# Nanobody variants against a bacterial phospholipase D

Target, bacterial phospholipase D: MTGFALLLVSFAGPVLSADFHPGKTTLLINREYGATLLAGLREARSSIIVSCYLFKISKFPGNMPHRIADELIRARQRGVAVTVIFEQSRDESDFLNRENRASASLLTPSGIKVRFDSLRKTSHAKVVVIDDRLVFLGSHNLTHSALSRNNEISVRIDSPEMARQIKTYLGTL

Starting nanobody, numbered sequentially along its chain: QLQLVESGGGLVQAGGSMRLSCAASRNIIDDDVGWHRQAPGKQRELVAKIFDGGTYYADSVKGRFTISRDNTKNTVYLQMNSLKVEDTAVYYCAALDHSVLEDYWGQGTQVTVSS

Computed backbone of the complex, before any changes:
Amino acid sequence: MTGFALLLVSFAGPVLSADFHPGKTTLLINREYGATLLAGLREARSSIIVSCYLFKISKFPGNMPHRIADELIRARQRGVAVTVIFEQSRDESDFLNRENRASASLLTPSGIKVRFDSLRKTSHAKVVVIDDRLVFLGSHNLTHSALSRNNEISVRIDSPEMARQIKTYLGTL
Amino acid sequence: QLQLVESGGGLVQAGGSMRLSCAASRNIIDDDVGWHRQAPGKQRELVAKIFDGGTYYADSVKGRFTISRDNTKNTVYLQMNSLKVEDTAVYYCAALDHSVLEDYWGQGTQVTVSS
């Protein structure tokens, strides 16, 4: 965060008050997440950051992770900055590594920047930040089962302040 | 720690041309680098961006503005032709460093187009 340090006039208010970031929230249950995320990706104008534990793309018709990957690629072609951070396992034979590396290889030819997080710390974050203001956060992996069949819960948060904090955190991993 | 320094702004007559430069303190070949502008009373808008694999231009400047970069000089240029009074704004260079997910901004350079 450079050049736009938010001038925050913080209240020196009651010490015991909880501080909240202003923002609108939408609960995204089960299949609602995938549909809402696809729309957000399609409408992205400046940046998309994806931090995922498992992103499993399949070639079968109707595969939701494939549709998400396609929207990431289209966004990149429009000039949107796209970064995907994948989890990885110390065990090179782990299913996680195989699937995430296969998905990364589908994304990088389009100019999408991919990163695998540090092996020093495990990250289970499932976060998407769009245009430094929209945050998707919750239980959904980018797998067909999570996006179509499982019981999952996530939230969409419209908050530039929350998006900035999350982006800063993700940049330190 | 990326520092961006804009230069080349100033006063120009409508119909004229101007080239802005954005010098970076390190290699920026892997960064998305672009120009934004903010006219008085208006929101900042992306004008042009250069990135690995492409460029982007706002509809209001297509055909008149060209973004380019010289990686040997760590510099991004915005060539602005056929300038209009509506192009009057502060122009900011900005870069996204994908490795740390940080946006870096220059201090801005004023472009004033007089009729």

All structures and outcomes described here are computed predictions, and none has been verified by measurement.

## CDR3 and the target's strands

Problem: How does Leu96Tyr, in the binder's CDR3 loop, compare with the starting design?

Solution: Predicted binding is greatly improved, and this mutant becomes the running best. Leu96 only grazes target Ala81 and Lys167, whereas tyrosine rests against Ala81, probably because its broad ring covers this strand better. Elsewhere, binder Tyr56 gains contact with target Arg78 and Gly79, and binder Glu102 replaces Asp103 in a salt bridge to target Lys167.

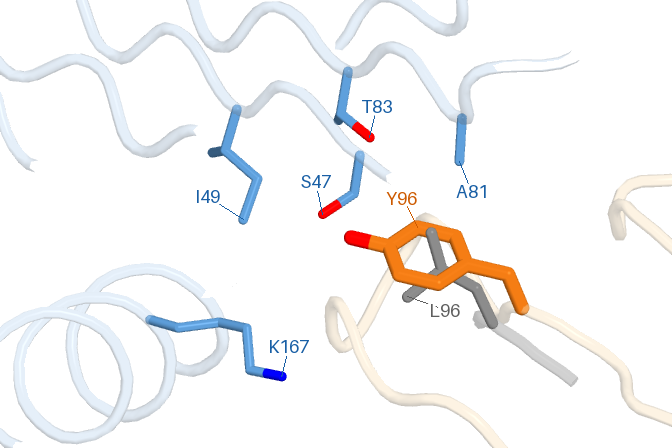
Leu96Tyr near target Ser47, Ala81 and Lys167, with the old side chain gray, the new one orange and target residues blue. Each close-up shows one of several predicted models, with close polar atoms joined by dashes; a bond that most other predictions lack is treated as absent in the text.

Problem: What does Leu101Gln do, further along CDR3?

Solution: It causes a large predicted loss, so Leu101 stays. Leucine lies against target Ile49, Thr83, Lys167, Leu170 and Gly171. Glutamine adds hydrogen bonds to Thr83 and Lys167 but leaves Leu170 and Gly171, and the binder's salt bridges to target Lys113 disappear. The new bonds apparently cannot repay the cost of placing an amide in a largely nonpolar patch.

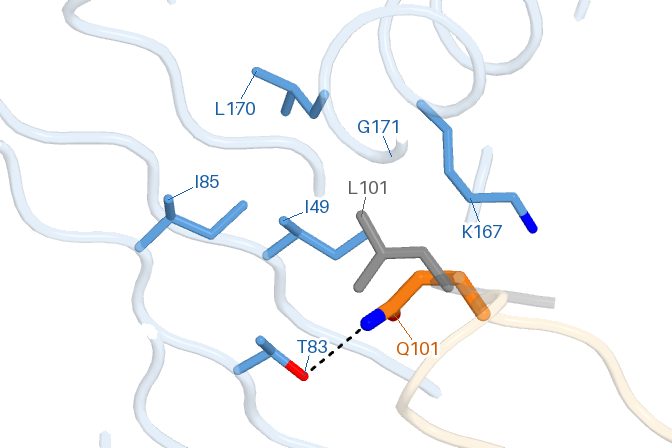
Leu101Gln among target Ile49, Thr83, Lys167, Leu170 and Gly171.

## CDR1 and CDR3

Problem: How does Asp30Tyr + Tyr96Trp, spanning CDR1 and CDR3, fare?

Solution: This mutant is a poorer predicted binder and is set aside. Tryptophan extends the contact from target Ala81 to Ser47 and Ile49, but Tyr30 only brushes target Lys113, with which Asp30 forms a salt bridge. The lost charge pair may outweigh the extra packing, though either mutation could be responsible.

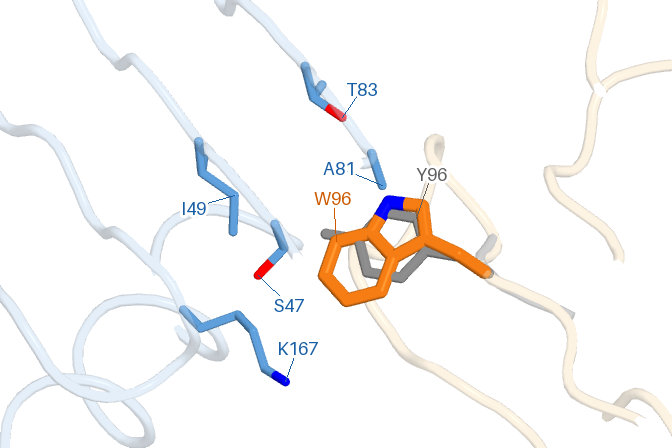
Tyr96Trp beside target Ser47, Ile49 and Ala81.

Problem: What follows from Ile28Val + Ser99Ile, in the same two loops?

Solution: The pair is predicted to stabilize the complex, and both mutations join the running best. Neither residue at position 28 makes lasting contact with the target, and both residues at 99 hydrogen-bond to target Arg115 through the backbone. Binder Tyr96 now also meets target Ser47, but contacts at the mutated positions do not explain the gain.

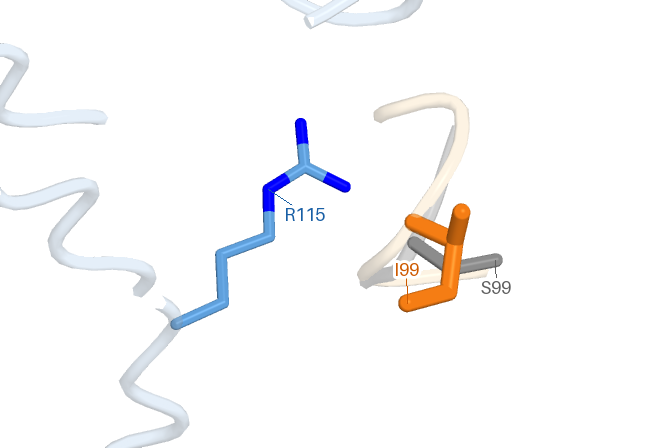
Ser99Ile next to target Arg115.

Problem: What is the effect of His98Tyr + Val100Thr, both in CDR3?

Solution: Predicted binding is reduced, and neither mutation is kept. Tyr98 still lies against target Ala81 and Lys113 but trades histidine's hydrogen bond to target Thr83 for one to Arg76. Thr100 loses valine's faint contact with target Gly171. The salt bridge to target Lys113 and the backbone bond to Arg115 also vanish, suggesting a less well seated binder.

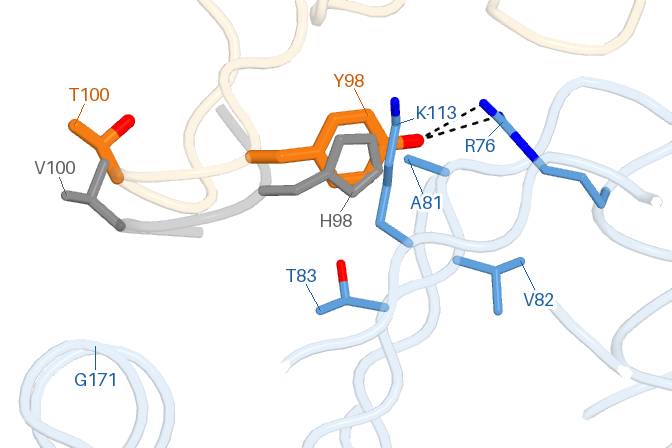
His98Tyr + Val100Thr with target Arg76, Thr83, Lys113 and Gly171.

Problem: How does the complex respond to Asp30Gln + Asp103Arg, which replaces an acid in both CDR1 and CDR3?

Solution: There is a predicted gain, making this the running best. Gln30 holds target Lys113 with a hydrogen bond in place of the salt bridge. Asp103 sits near the like-charged target Asp132, whereas Arg103 hydrogen-bonds to the side chain and backbone of target Ser46. Relieved repulsion and the new bonds plausibly help, although the two mutations' effects are not separated.

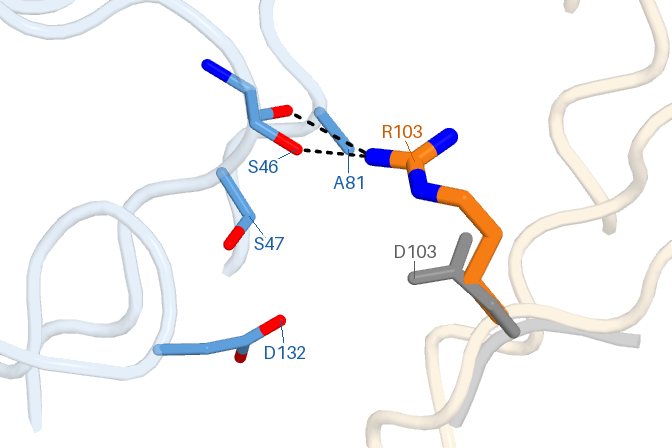
Asp103Arg near target Ser46 and Asp132.

## Around target Arg76 and Ala81

Problem: What happens with Asp32Tyr + Phe51Trp, in CDR1 and CDR2 respectively?

Solution: The mutant is expected to be a much weaker binder and is dropped. Tyr32 gives up aspartate's salt bridge to target Arg76 and scarcely reaches Gly79 and Ala81. Phe51 rests on target Arg76 and Gly111, while Trp51 lies against Gln77, Arg78 and Gly79. Binder Gln30 also releases target Lys113, so lost charge and added bulk may together shift the binder.

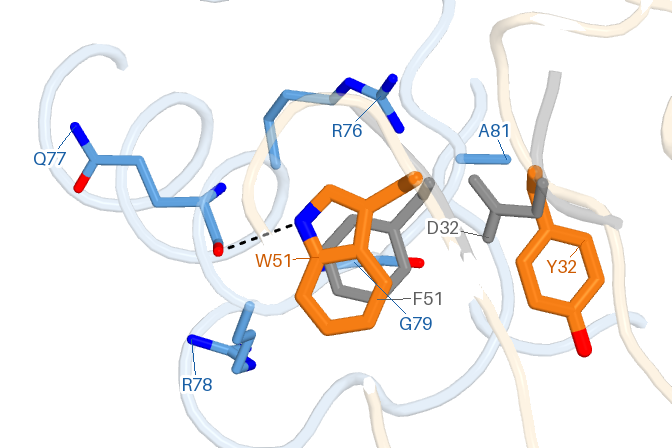
Asp32Tyr + Phe51Trp near target Arg76, Gln77, Arg78 and Gly79, with the old binder superimposed on the new pose.

Problem: Does removing a CDR3 hydroxyl with Tyr96Phe matter?

Solution: Predicted binding is essentially unchanged, and Tyr96 stays. Phenylalanine keeps the contact with target Ala81 but loses Ser47, and binder Glu102 loses its salt bridge to target Lys167. The ring seems to matter more than the hydroxyl.

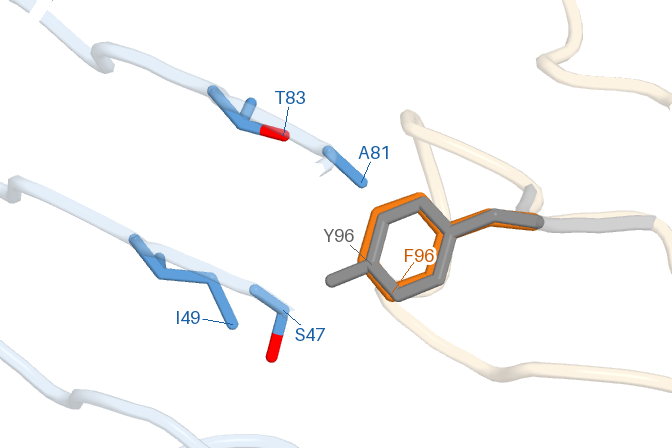
Tyr96Phe beside target Ser47 and Ala81.

## Around target Thr83, Lys113 and Arg115

Problem: Where does the CDR3 pair His98Tyr + Arg103Leu stand against the running best?

Solution: It is a far poorer predicted binder and is not kept. Tyr98 bonds to target Arg76 but lacks histidine's bonds to Thr83 and Arg115. Leucine, whose side chain cannot hydrogen-bond, loses target Ser46 and finds no steady partner. Binder Phe51 also leaves target Gly111.

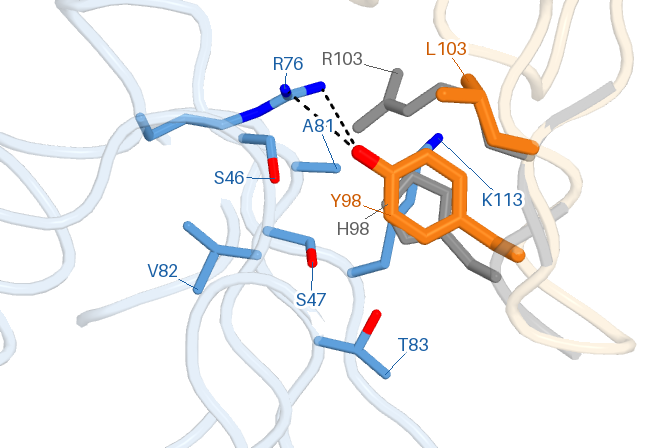
His98Tyr + Arg103Leu with target Ser46, Arg76, Thr83 and Lys113.

Problem: What does Gln30Tyr + His98Tyr do in CDR1 and CDR3?

Solution: It is predicted to destabilize the complex, so the running best stands. Tyr30 replaces glutamine's hydrogen bond to target Lys113 with a backbone one. Tyr98 again exchanges target Thr83 and Arg115 for Arg76, and binder Phe51 again loses target Gly111.

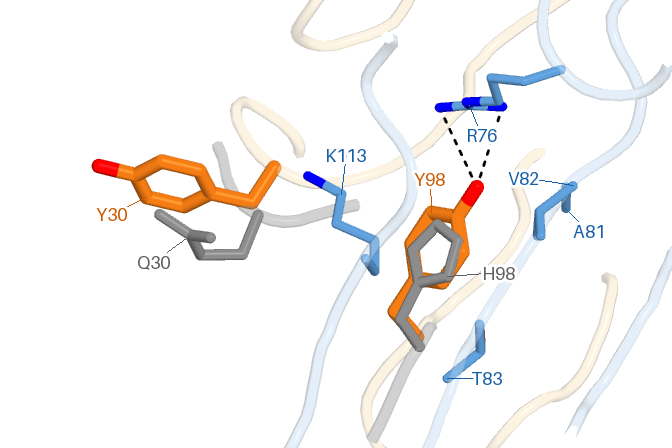
Gln30Tyr + His98Tyr near target Arg76, Thr83 and Lys113.

Problem: How do the neighbouring CDR3 mutations His98Tyr + Ile99Asp fare?

Solution: They bring a large predicted loss and are discarded. Tyr98 makes the same exchange, while Asp99 loses the backbone bond to target Arg115 and only skims that residue and Gly171. Binder Gln30 also loses target Lys113. No salt bridge to Arg115 forms, so the acid may shed water without compensation.

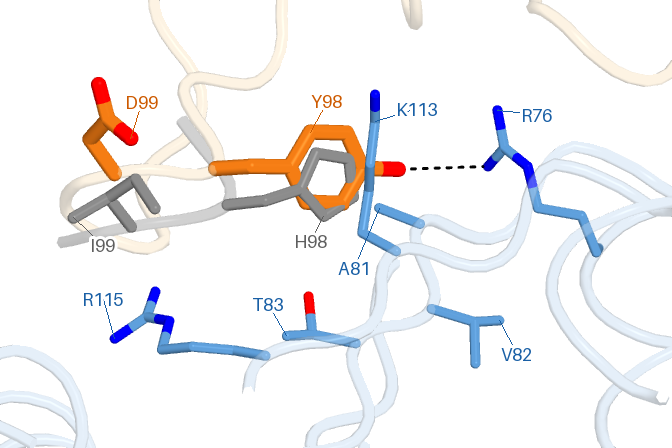
His98Tyr + Ile99Asp with target Arg76, Thr83, Lys113 and Arg115.

Problem: What does His98Tyr do alone?

Solution: It reduces predicted binding, so His98 remains. Tyrosine keeps target Ala81, Lys113 and, this time, the backbone bond to Arg115, yet still swaps Thr83 for Arg76 as binder Phe51 leaves target Gly111. The smaller histidine ring probably places its hydrogen bond better. The larger losses with Arg103Leu or Ile99Asp added suggest that each carries its own cost.

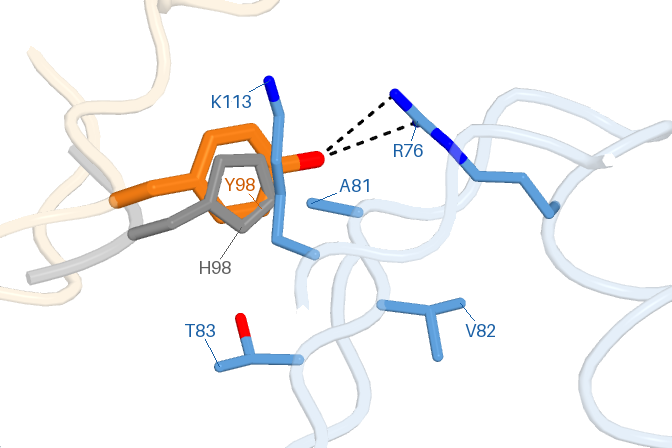
His98Tyr among target Arg76, Ala81, Thr83 and Lys113.

## CDR2

Problem: What is the result of Phe51Leu + Asp52Asn in CDR2?

Solution: Predicted binding is sharply reduced, and the running best is retained. Leu51 keeps target Arg76 but not Gly111, while position 52 stays marginal, brushing target Arg76 and Lys113 instead of Gly111 and Lys113. Leucine may be too small to span the site, though removing a negative charge near basic residues could also contribute.

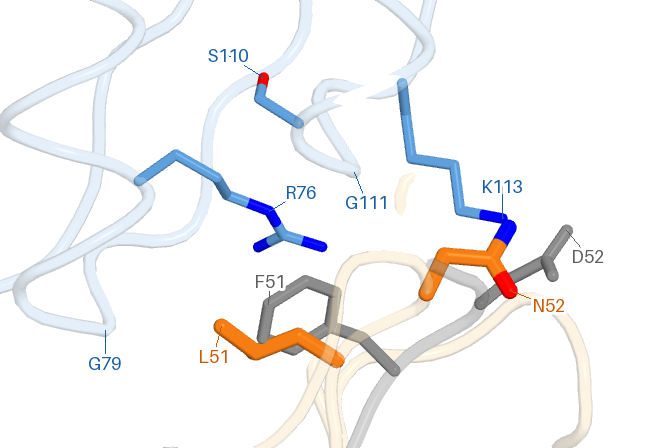
Phe51Leu + Asp52Asn near target Arg76, Gly111 and Lys113.

## The loops facing the target's strands

Problem: How does Gln30Asp + Tyr96Gln, in CDR1 and CDR3, compare?

Solution: It is expected to be a far weaker binder and is rejected. In the running best, Gln30 bonds to target Lys113 and Tyr96 covers target Ser47 and Ala81. The mutant cannot be placed reliably, so its contacts are unknown. Because earlier running bests carry Asp30, losing the ring is the likelier cause.

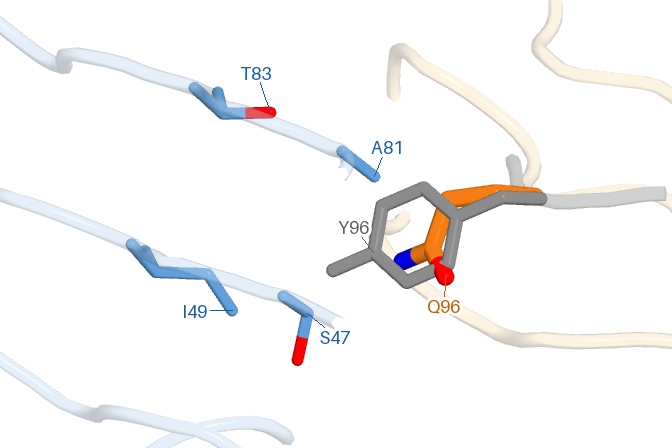
Tyr96Gln with target Ser47, Ile49, Ala81 and Thr83.

Problem: What does Ile99Gln change in CDR3?

Solution: Predicted binding stays about the same, and Ile99 is kept. Both residues bond to target Arg115 through the backbone, which probably explains why such different side chains serve equally well.

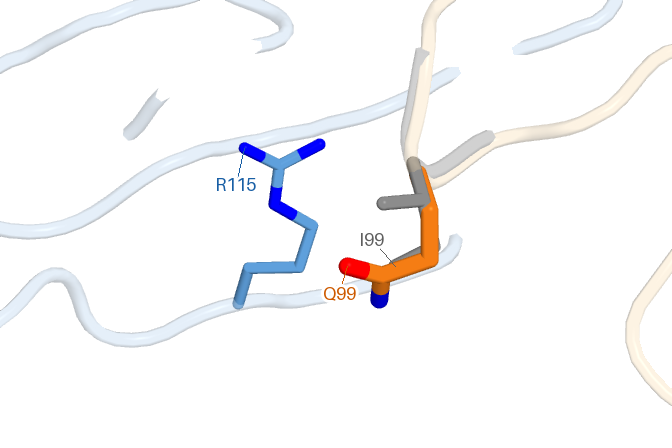
Ile99Gln next to target Arg115.

## The whole interface

The best design overall carries Ile28Val + Asp30Gln + Leu96Tyr + Ser99Ile + Asp103Arg. It is a far better predicted binder than the start, with a confidently modelled interface.

Its sequence: QLQLVESGGGLVQAGGSMRLSCAASRNVIQDDVGWHRQAPGKQRELVAKIFDGGTYYADSVKGRFTISRDNTKNTVYLQMNSLKVEDTAVYYCAAYDHIVLERYWGQGTQVTVSS

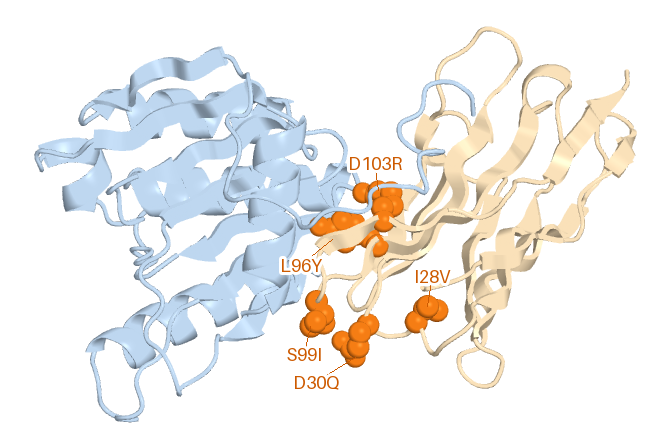
The final complex, with the target pale blue, the binder pale orange and side chains that differ from the start as orange spheres.

## What this target wants from a binder

In the binder's CDR3, the predictions favor tyrosine or phenylalanine at 96 over target Ala81, histidine at 98 bonded to target Thr83, and leucine at 101 against target Ile49 and Leu170. Position 99 accepts isoleucine or glutamine, keeping its backbone bond to target Arg115.

Paired mutations give less direct support for arginine at 103 beside target Ser46, glutamine at 30 beside target Lys113, and aspartate at 32 with phenylalanine at 51 around target Arg76.

The predictions argue against glutamine at 101 and tyrosine at 98 and, less certainly, against glutamine at 96, aspartate at 99 and leucine at 103. They also disfavor enlarging 32 and 51 together, and Phe51Leu + Asp52Asn. On this surface, a new hydrogen bond seems a poor trade when it costs existing packing or a well-placed bond.